Mutating a minibinder against a DjlA-domain protein

The surface this binder covers is mostly helical, with a short loop running through it, and it mixes hydrophobic side chains with polar and charged ones. It belongs to a co-chaperone DjlA N-terminal domain-containing protein from Verrucomicrobiota.

Target sequence: MSFLSFLFPAQPETASDWNQDQREALVDLLYLSIYVDNHISLLEEKKVEEELKRADWDGPTSSILYVQDAVTRGRNAKSDPAYKAEYLNSIANRLDEKKTAALKALDKVLSSDGTDSKEASFLKEVAAAFKL

Starting binder, 82 residues: SSREELEEAIKELERLAEKWNIQYAKEVAEYAKEVMKKIDAEATKELLNIAKVLLEEMKKAKTREEFMRAVLRLNTHLGLFD

All structures here are computed, and each outcome comes from comparing predicted interfaces, with nothing measured. Every round mutates the template, meaning the best binder so far.

1. Isoleucine 50 goes to tryptophan, leucine 54 to methionine and asparagine 75 to tryptophan. The first two rest against target Leu42, while Asn75 hydrogen-bonds to target Arg75. This variant is predicted to bind less tightly than the template and is dropped. It has no reliable pose, so crowding by the tryptophans is only a guess.

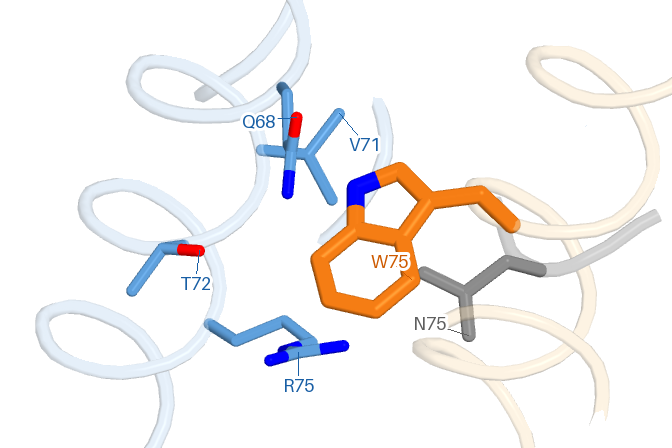
Asparagine 75 to tryptophan near target Val71 and Arg75, with the old side chain gray, the new one orange and target residues blue. These views use one predicted model apiece and draw its polar contacts as dashes; the text follows the consensus of the predictions, so the two can differ.

2. Glutamate 65, which lies against target Ile64, becomes glutamine, and asparagine 75, the partner of target Arg75, becomes arginine. In the model, this binder underperforms the template badly. Its placement is uncertain, but an arginine facing another arginine could plausibly be repelled.

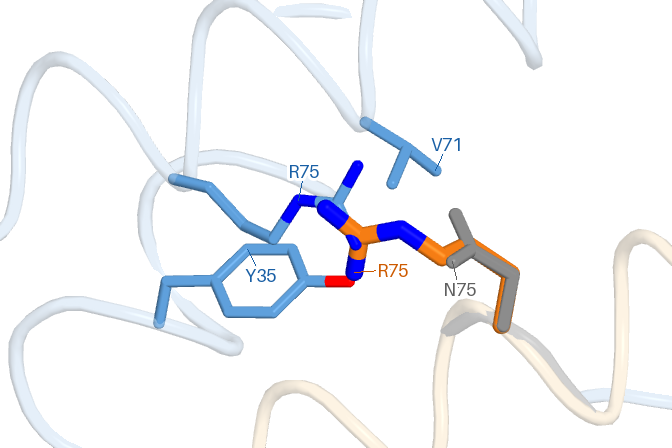
Asparagine 75 to arginine, laid onto the earlier design's pose, with target Tyr35, Val71 and Arg75.

3. Leucine 72 goes to asparagine and threonine 76 to isoleucine. Leu72 touches target Val67 and Gln68; Thr76 touches target Glu45 and makes a backbone hydrogen bond to target Tyr35. The pair is predicted to help binding greatly and becomes the template. Asn72 hydrogen-bonds to target Gln68 and the backbone of Ile64. Ile76 keeps the old contacts and adds target Tyr31 and Val71, though binder His77 loses its hydrogen bond to target Glu45. The likely gain is an amide meeting polar partners and a hydrocarbon filling a hydrophobic spot, but their shares cannot be separated.

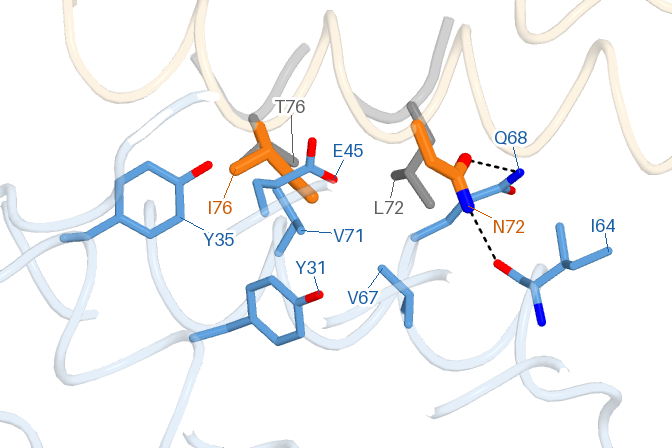
Threonine 76 to isoleucine and leucine 72 to asparagine, with target Tyr31, Tyr35, Ile64, Gln68 and Val71.

4. Tyrosine 31, lying against target Arg75, becomes valine, and arginine 73 becomes leucine. Arg73 salt-bridges to target Glu45, hydrogen-bonds to the backbone of target Leu42, and touches Lys46 and Glu49 there. In short, the prediction is much worse. No dependable pose emerges. Leucine cannot make arginine's polar bonds, and valine is far shorter than tyrosine, so either could be responsible.

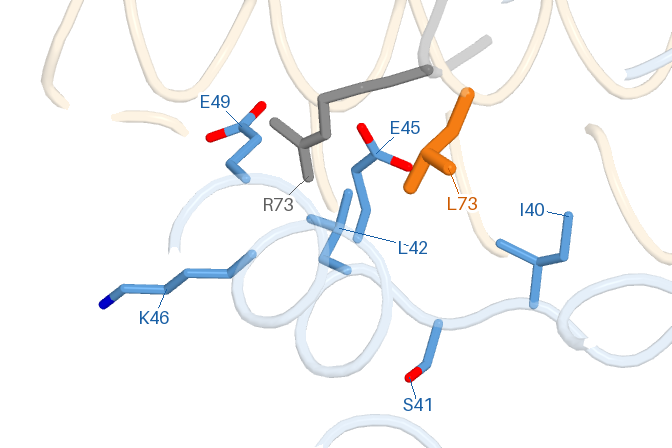
Arginine 73 to leucine, with target Leu42, Glu45, Lys46 and Glu49.

5. Leucine 54, on target Leu42, goes to tyrosine, and glutamate 57, salt-bridged to target Lys46, goes to serine. These mutations weaken modelled binding. Tyr54 only grazes Leu42, and Ser57 makes no lasting contact. Binder Val53 also leaves Leu42, and binder Asn72 and Arg73 lose hydrogen bonds to target Gln68 and Leu42, respectively. A new salt bridge from Arg73 to target Glu49 apparently does not compensate.

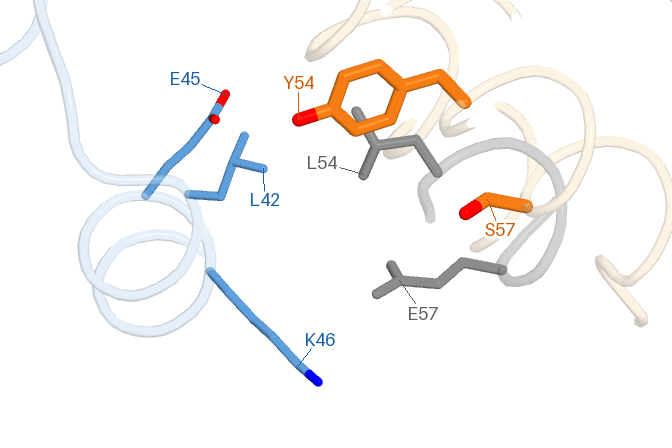
Leucine 54 to tyrosine and glutamate 57 to serine, with target Leu42, Glu45 and Lys46.

6. Leucine 13 becomes phenylalanine and lysine 52 becomes arginine; neither original has a consistent target contact. For this binder, the pair is expected to help binding, and it joins the template. The replacements stay off the target too, while binder His77 now reaches target Ile40. Direct contacts don't explain the gain, which may reflect a shift within the binder's helices.

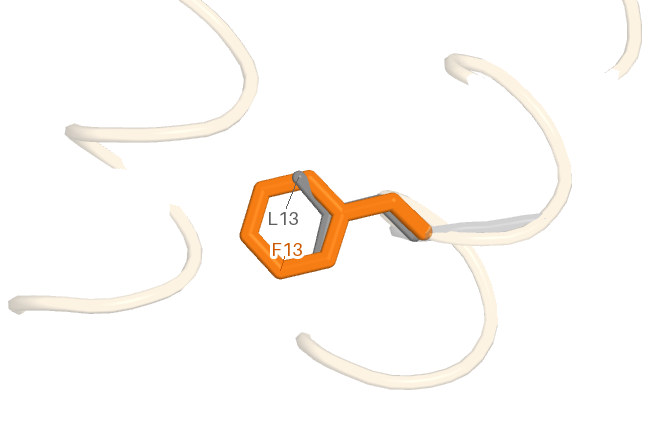
Leucine 13 to phenylalanine, with no target residue near enough to draw.

7. Arginine 69 goes to lysine and glycine 79 to histidine. Arg69 salt-bridges to target Glu49 and touches target Lys53 and Ile64; Gly79 skims target Tyr35, Asn38, Arg75 and Lys78. The variant is predicted to bind far less tightly, and it cannot be placed with confidence. Lysine keeps the charge with less reach, and histidine may not fit where glycine sits so close to the target.

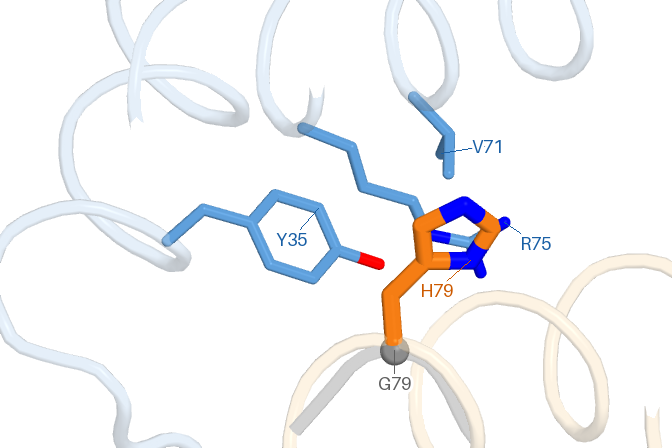
Glycine 79 to histidine, laid onto the earlier design's pose, with target Tyr35, Val71 and Arg75.

8. Binder tyrosine 31, on target Arg75, becomes leucine, and isoleucine 76, against target Tyr31, Glu45 and Val71, returns to threonine. This binder falls far behind the template in the model. Leu31 hardly reaches Arg75. Thr76 keeps target Tyr31 and the Tyr35 backbone bond and picks up target Ile34, but loses Glu45 and Val71, while binder Asn72 stops packing against target Gln68. Both smaller side chains probably leave the interface less well filled.

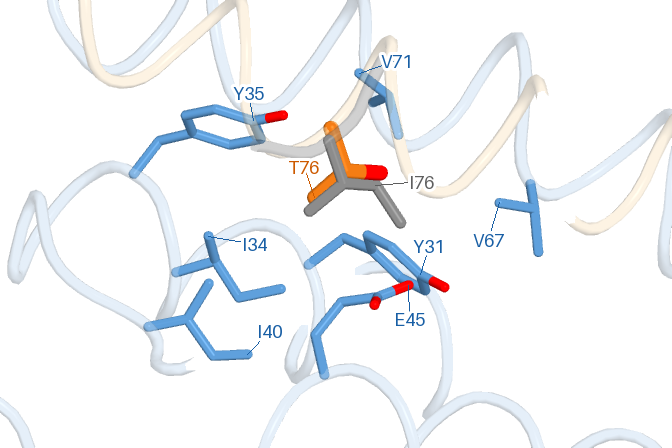
Isoleucine 76 to threonine, with target Tyr31, Ile34, Tyr35, Glu45 and Val71.

9. Asparagine 75, hydrogen-bonded to target Arg75, goes to tyrosine, and histidine 77, against target Ile40, Leu42 and Glu45, goes to tryptophan. The pair seems to hurt predicted binding severely. Tyr75 touches target Val71 and hydrogen-bonds to target Thr72 and Arg75, but Trp77 holds no contact. Binder Val53 and Leu54 come off Leu42, and binder Asn72 loses its bond to target Gln68. The larger rings may be prying the surfaces apart.

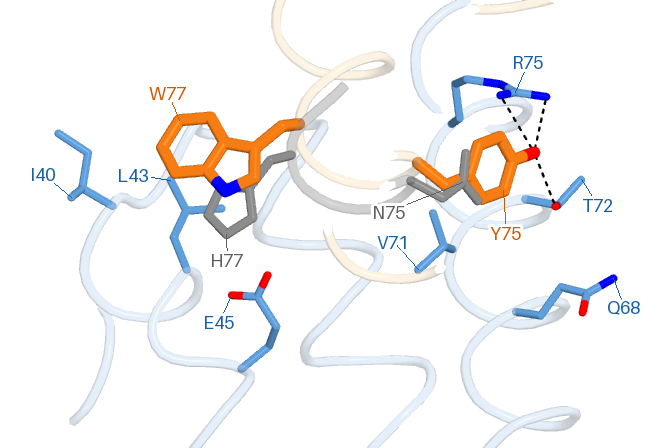
Asparagine 75 to tyrosine and histidine 77 to tryptophan, with target Ile40, Glu45, Val71, Thr72 and Arg75.

10. Arginine 64, which has no stable target contact, becomes glutamine, and methionine 68, which brushes target Ile64 and Gln68, becomes glutamate. In a word, the prediction is neutral, and the template stays. Binder Gln64 remains clear of the target and Glu68 just brushes Ile64, suggesting that these edge positions contribute little.

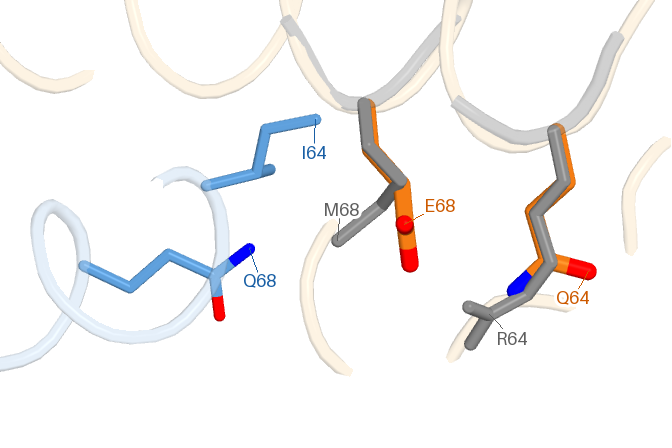
Methionine 68 to glutamate and arginine 64 to glutamine, with target Ile64 and Gln68.

11. Tyrosine 24, against target Gln68, goes to histidine, and isoleucine 50, in light contact with target Leu42, goes to phenylalanine. Together they sharply weaken computed binding. His24 still meets Gln68 and Phe50 sits more fully against Leu42, so the contacts don't account for the loss.

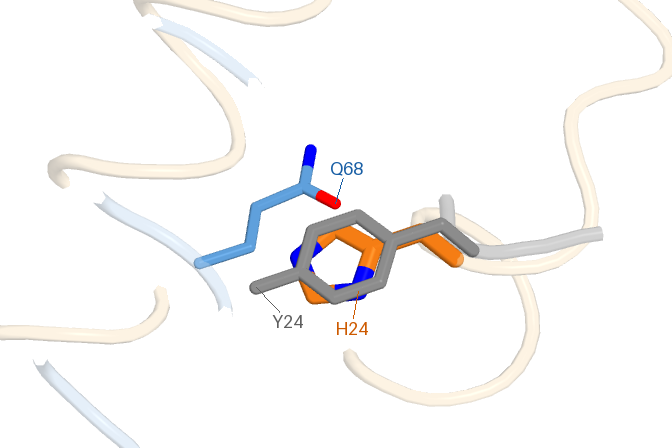
Tyrosine 24 to histidine, with target Gln68.

12. Tyrosine 24 becomes serine, arginine 69 isoleucine and asparagine 75 tryptophan. The originals respectively touch target Gln68, salt-bridge to target Glu49 and hydrogen-bond to target Arg75. The combination is expected to hinder binding greatly. Ser24 scarcely reaches Gln68, and Ile69 keeps target Lys53 and Ile64 but loses Glu49. Trp75 lies against target Val71 and Arg75, retaining only the backbone bond. The added hydrophobic contact seems a poor trade for the lost polar ones.

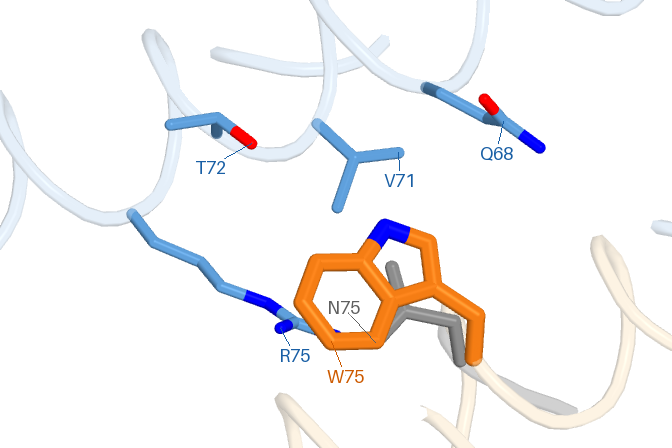
Asparagine 75 to tryptophan, with target Gln68, Val71, Thr72 and Arg75.

13. Asparagine 72, bonded to target Gln68 and the Ile64 backbone, goes to glutamine, and glycine 79, close to target Tyr35 and Arg75, goes to phenylalanine. Predicted binding is much looser than the template's, with no trustworthy pose. The longer amide may overshoot its partners, or the ring may lack room, as suspected for histidine in round 7.

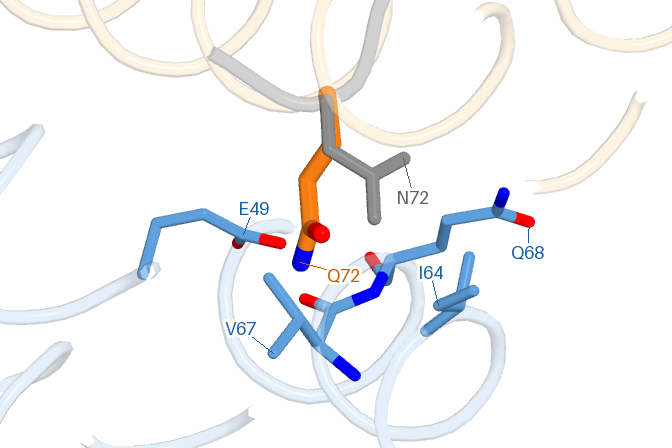
Asparagine 72 to glutamine, laid onto the earlier design's pose, with target Ile64, Val67 and Gln68.

14. Tyrosine 31, on target Arg75, becomes leucine, and asparagine 72, bonded to target Ile64 and Gln68, returns to leucine. The modelled binder does far worse than the template. Leu31 only grazes Arg75, and Leu72 touches target Val67 and Gln68 without hydrogen bonds. Binder Glu57 and Gly79 gain bonds to target Lys46 and Lys78, respectively, but binder Arg73 comes near the like-charged Lys46. Since round 8 also carries Leu31, neither reversion is tested alone.

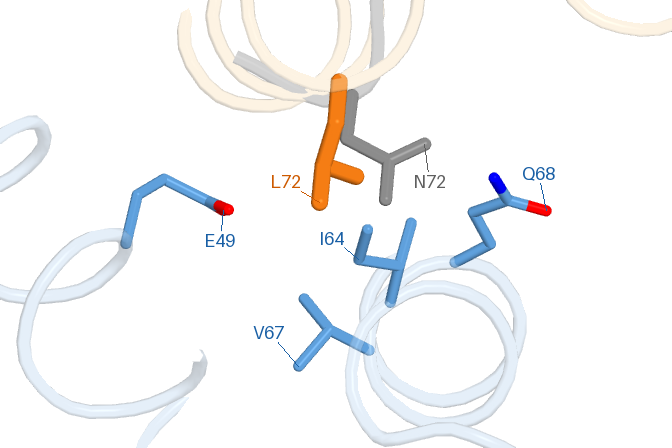
Asparagine 72 to leucine, with target Ile64, Val67 and Gln68.

15. Tyrosine 24 goes to lysine and asparagine 72 to serine. Both originals contact target Gln68, and Asn72 also bonds to the backbone of target Ile64. This pair looks very damaging to predicted binding. Lys24 makes no lasting contact, and Ser72 keeps the Gln68 bond but not the one to Ile64, probably because it is too short.

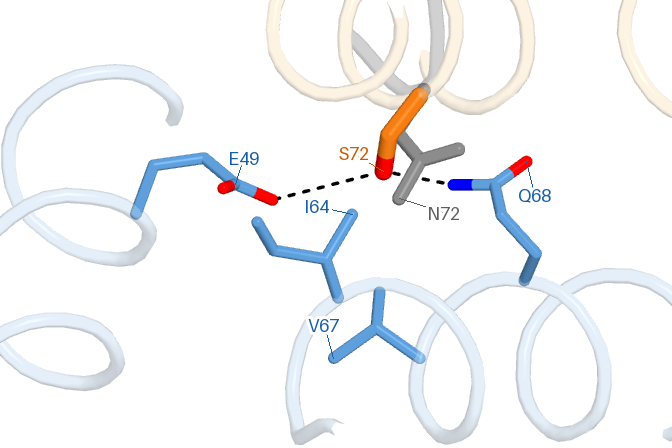
Asparagine 72 to serine, with target Ile64, Val67 and Gln68.

16. Tyrosine 31 becomes histidine, glutamate 65 arginine and aspartate 82 tyrosine. The originals respectively touch target Arg75, touch target Ile64 and brush target Lys78. The computed verdict is much worse. His31 hardly meets Arg75, Arg65 stays on Ile64, Tyr82 has no consistent contact, and binder His77 leaves target Ile40. Losing tyrosine's broad face against Arg75 would fit rounds 4, 8 and 14, though other mutations always accompany it.

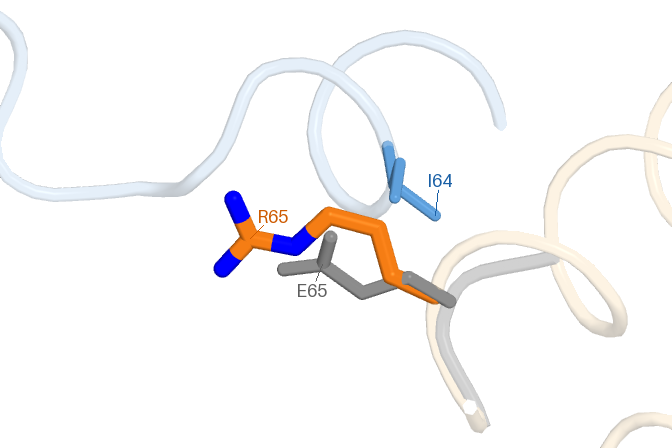
Glutamate 65 to arginine, with target Ile64.

17. Tyrosine 24, against target Gln68, goes to phenylalanine; methionine 68, brushing target Ile64 and Gln68, goes to alanine; and leucine 78, with no regular target contact, goes to isoleucine. These mutations strengthen predicted binding and are kept. Phe24 still rests on Gln68, Ala68 just brushes Ile64, and Ile78 stays off the target. The tyrosine hydroxyl appears dispensable, but the contacts leave the gain unexplained.

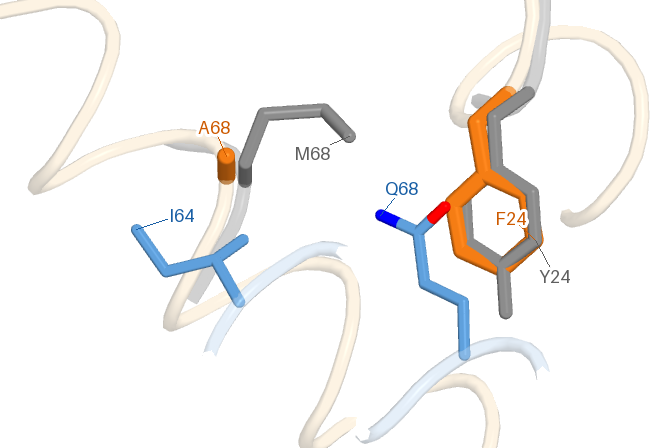
Tyrosine 24 to phenylalanine and methionine 68 to alanine, with target Ile64 and Gln68.

The best design comes from round 17 and carries the mutations of rounds 3, 6 and 17. It has a confidently modelled interface and is predicted to bind far better than the start.

Final binder: SSREELEEAIKEFERLAEKWNIQFAKEVAEYAKEVMKKIDAEATKELLNIARVLLEEMKKAKTREEFARAVNRLNIHIGLFD

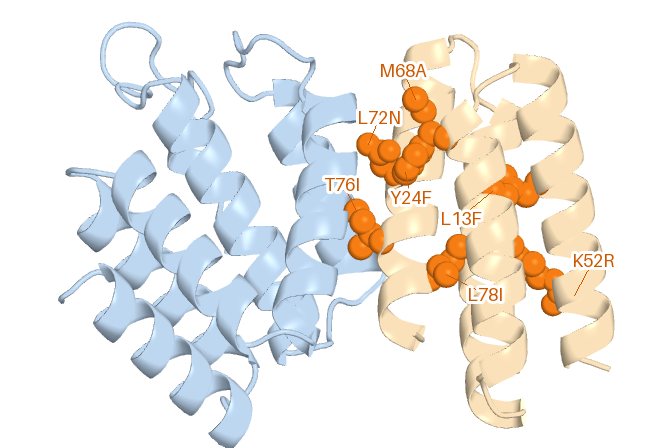
The final complex, with the target pale blue, the binder pale orange and side chains that differ from the start as orange spheres.

For this target, the predictions favor a binder whose fourth helix carries most of the interface. On that helix they favor asparagine at 72 for target Gln68 and the Ile64 backbone, and hydrophobic isoleucine at 76 against target Tyr31 and Val71. Arginines at 69 and 73 pair with target Glu49 and Glu45, Asn75 bonds to target Arg75, and His77 fits among target Ile40, Leu42 and Glu45. From the other helices, they favor aliphatic side chains at 50, 53 and 54 around target Leu42, a six-membered aromatic ring at 24 against target Gln68, and tyrosine at 31 against target Arg75.

The predictions argue against larger residues at binder positions 50, 54, 75, 77 and 79, against replacing Asn72 or either of those arginines, and against giving up the six-membered rings at 24 and 31. Every round changes several residues at once, so each of these preferences is an inference.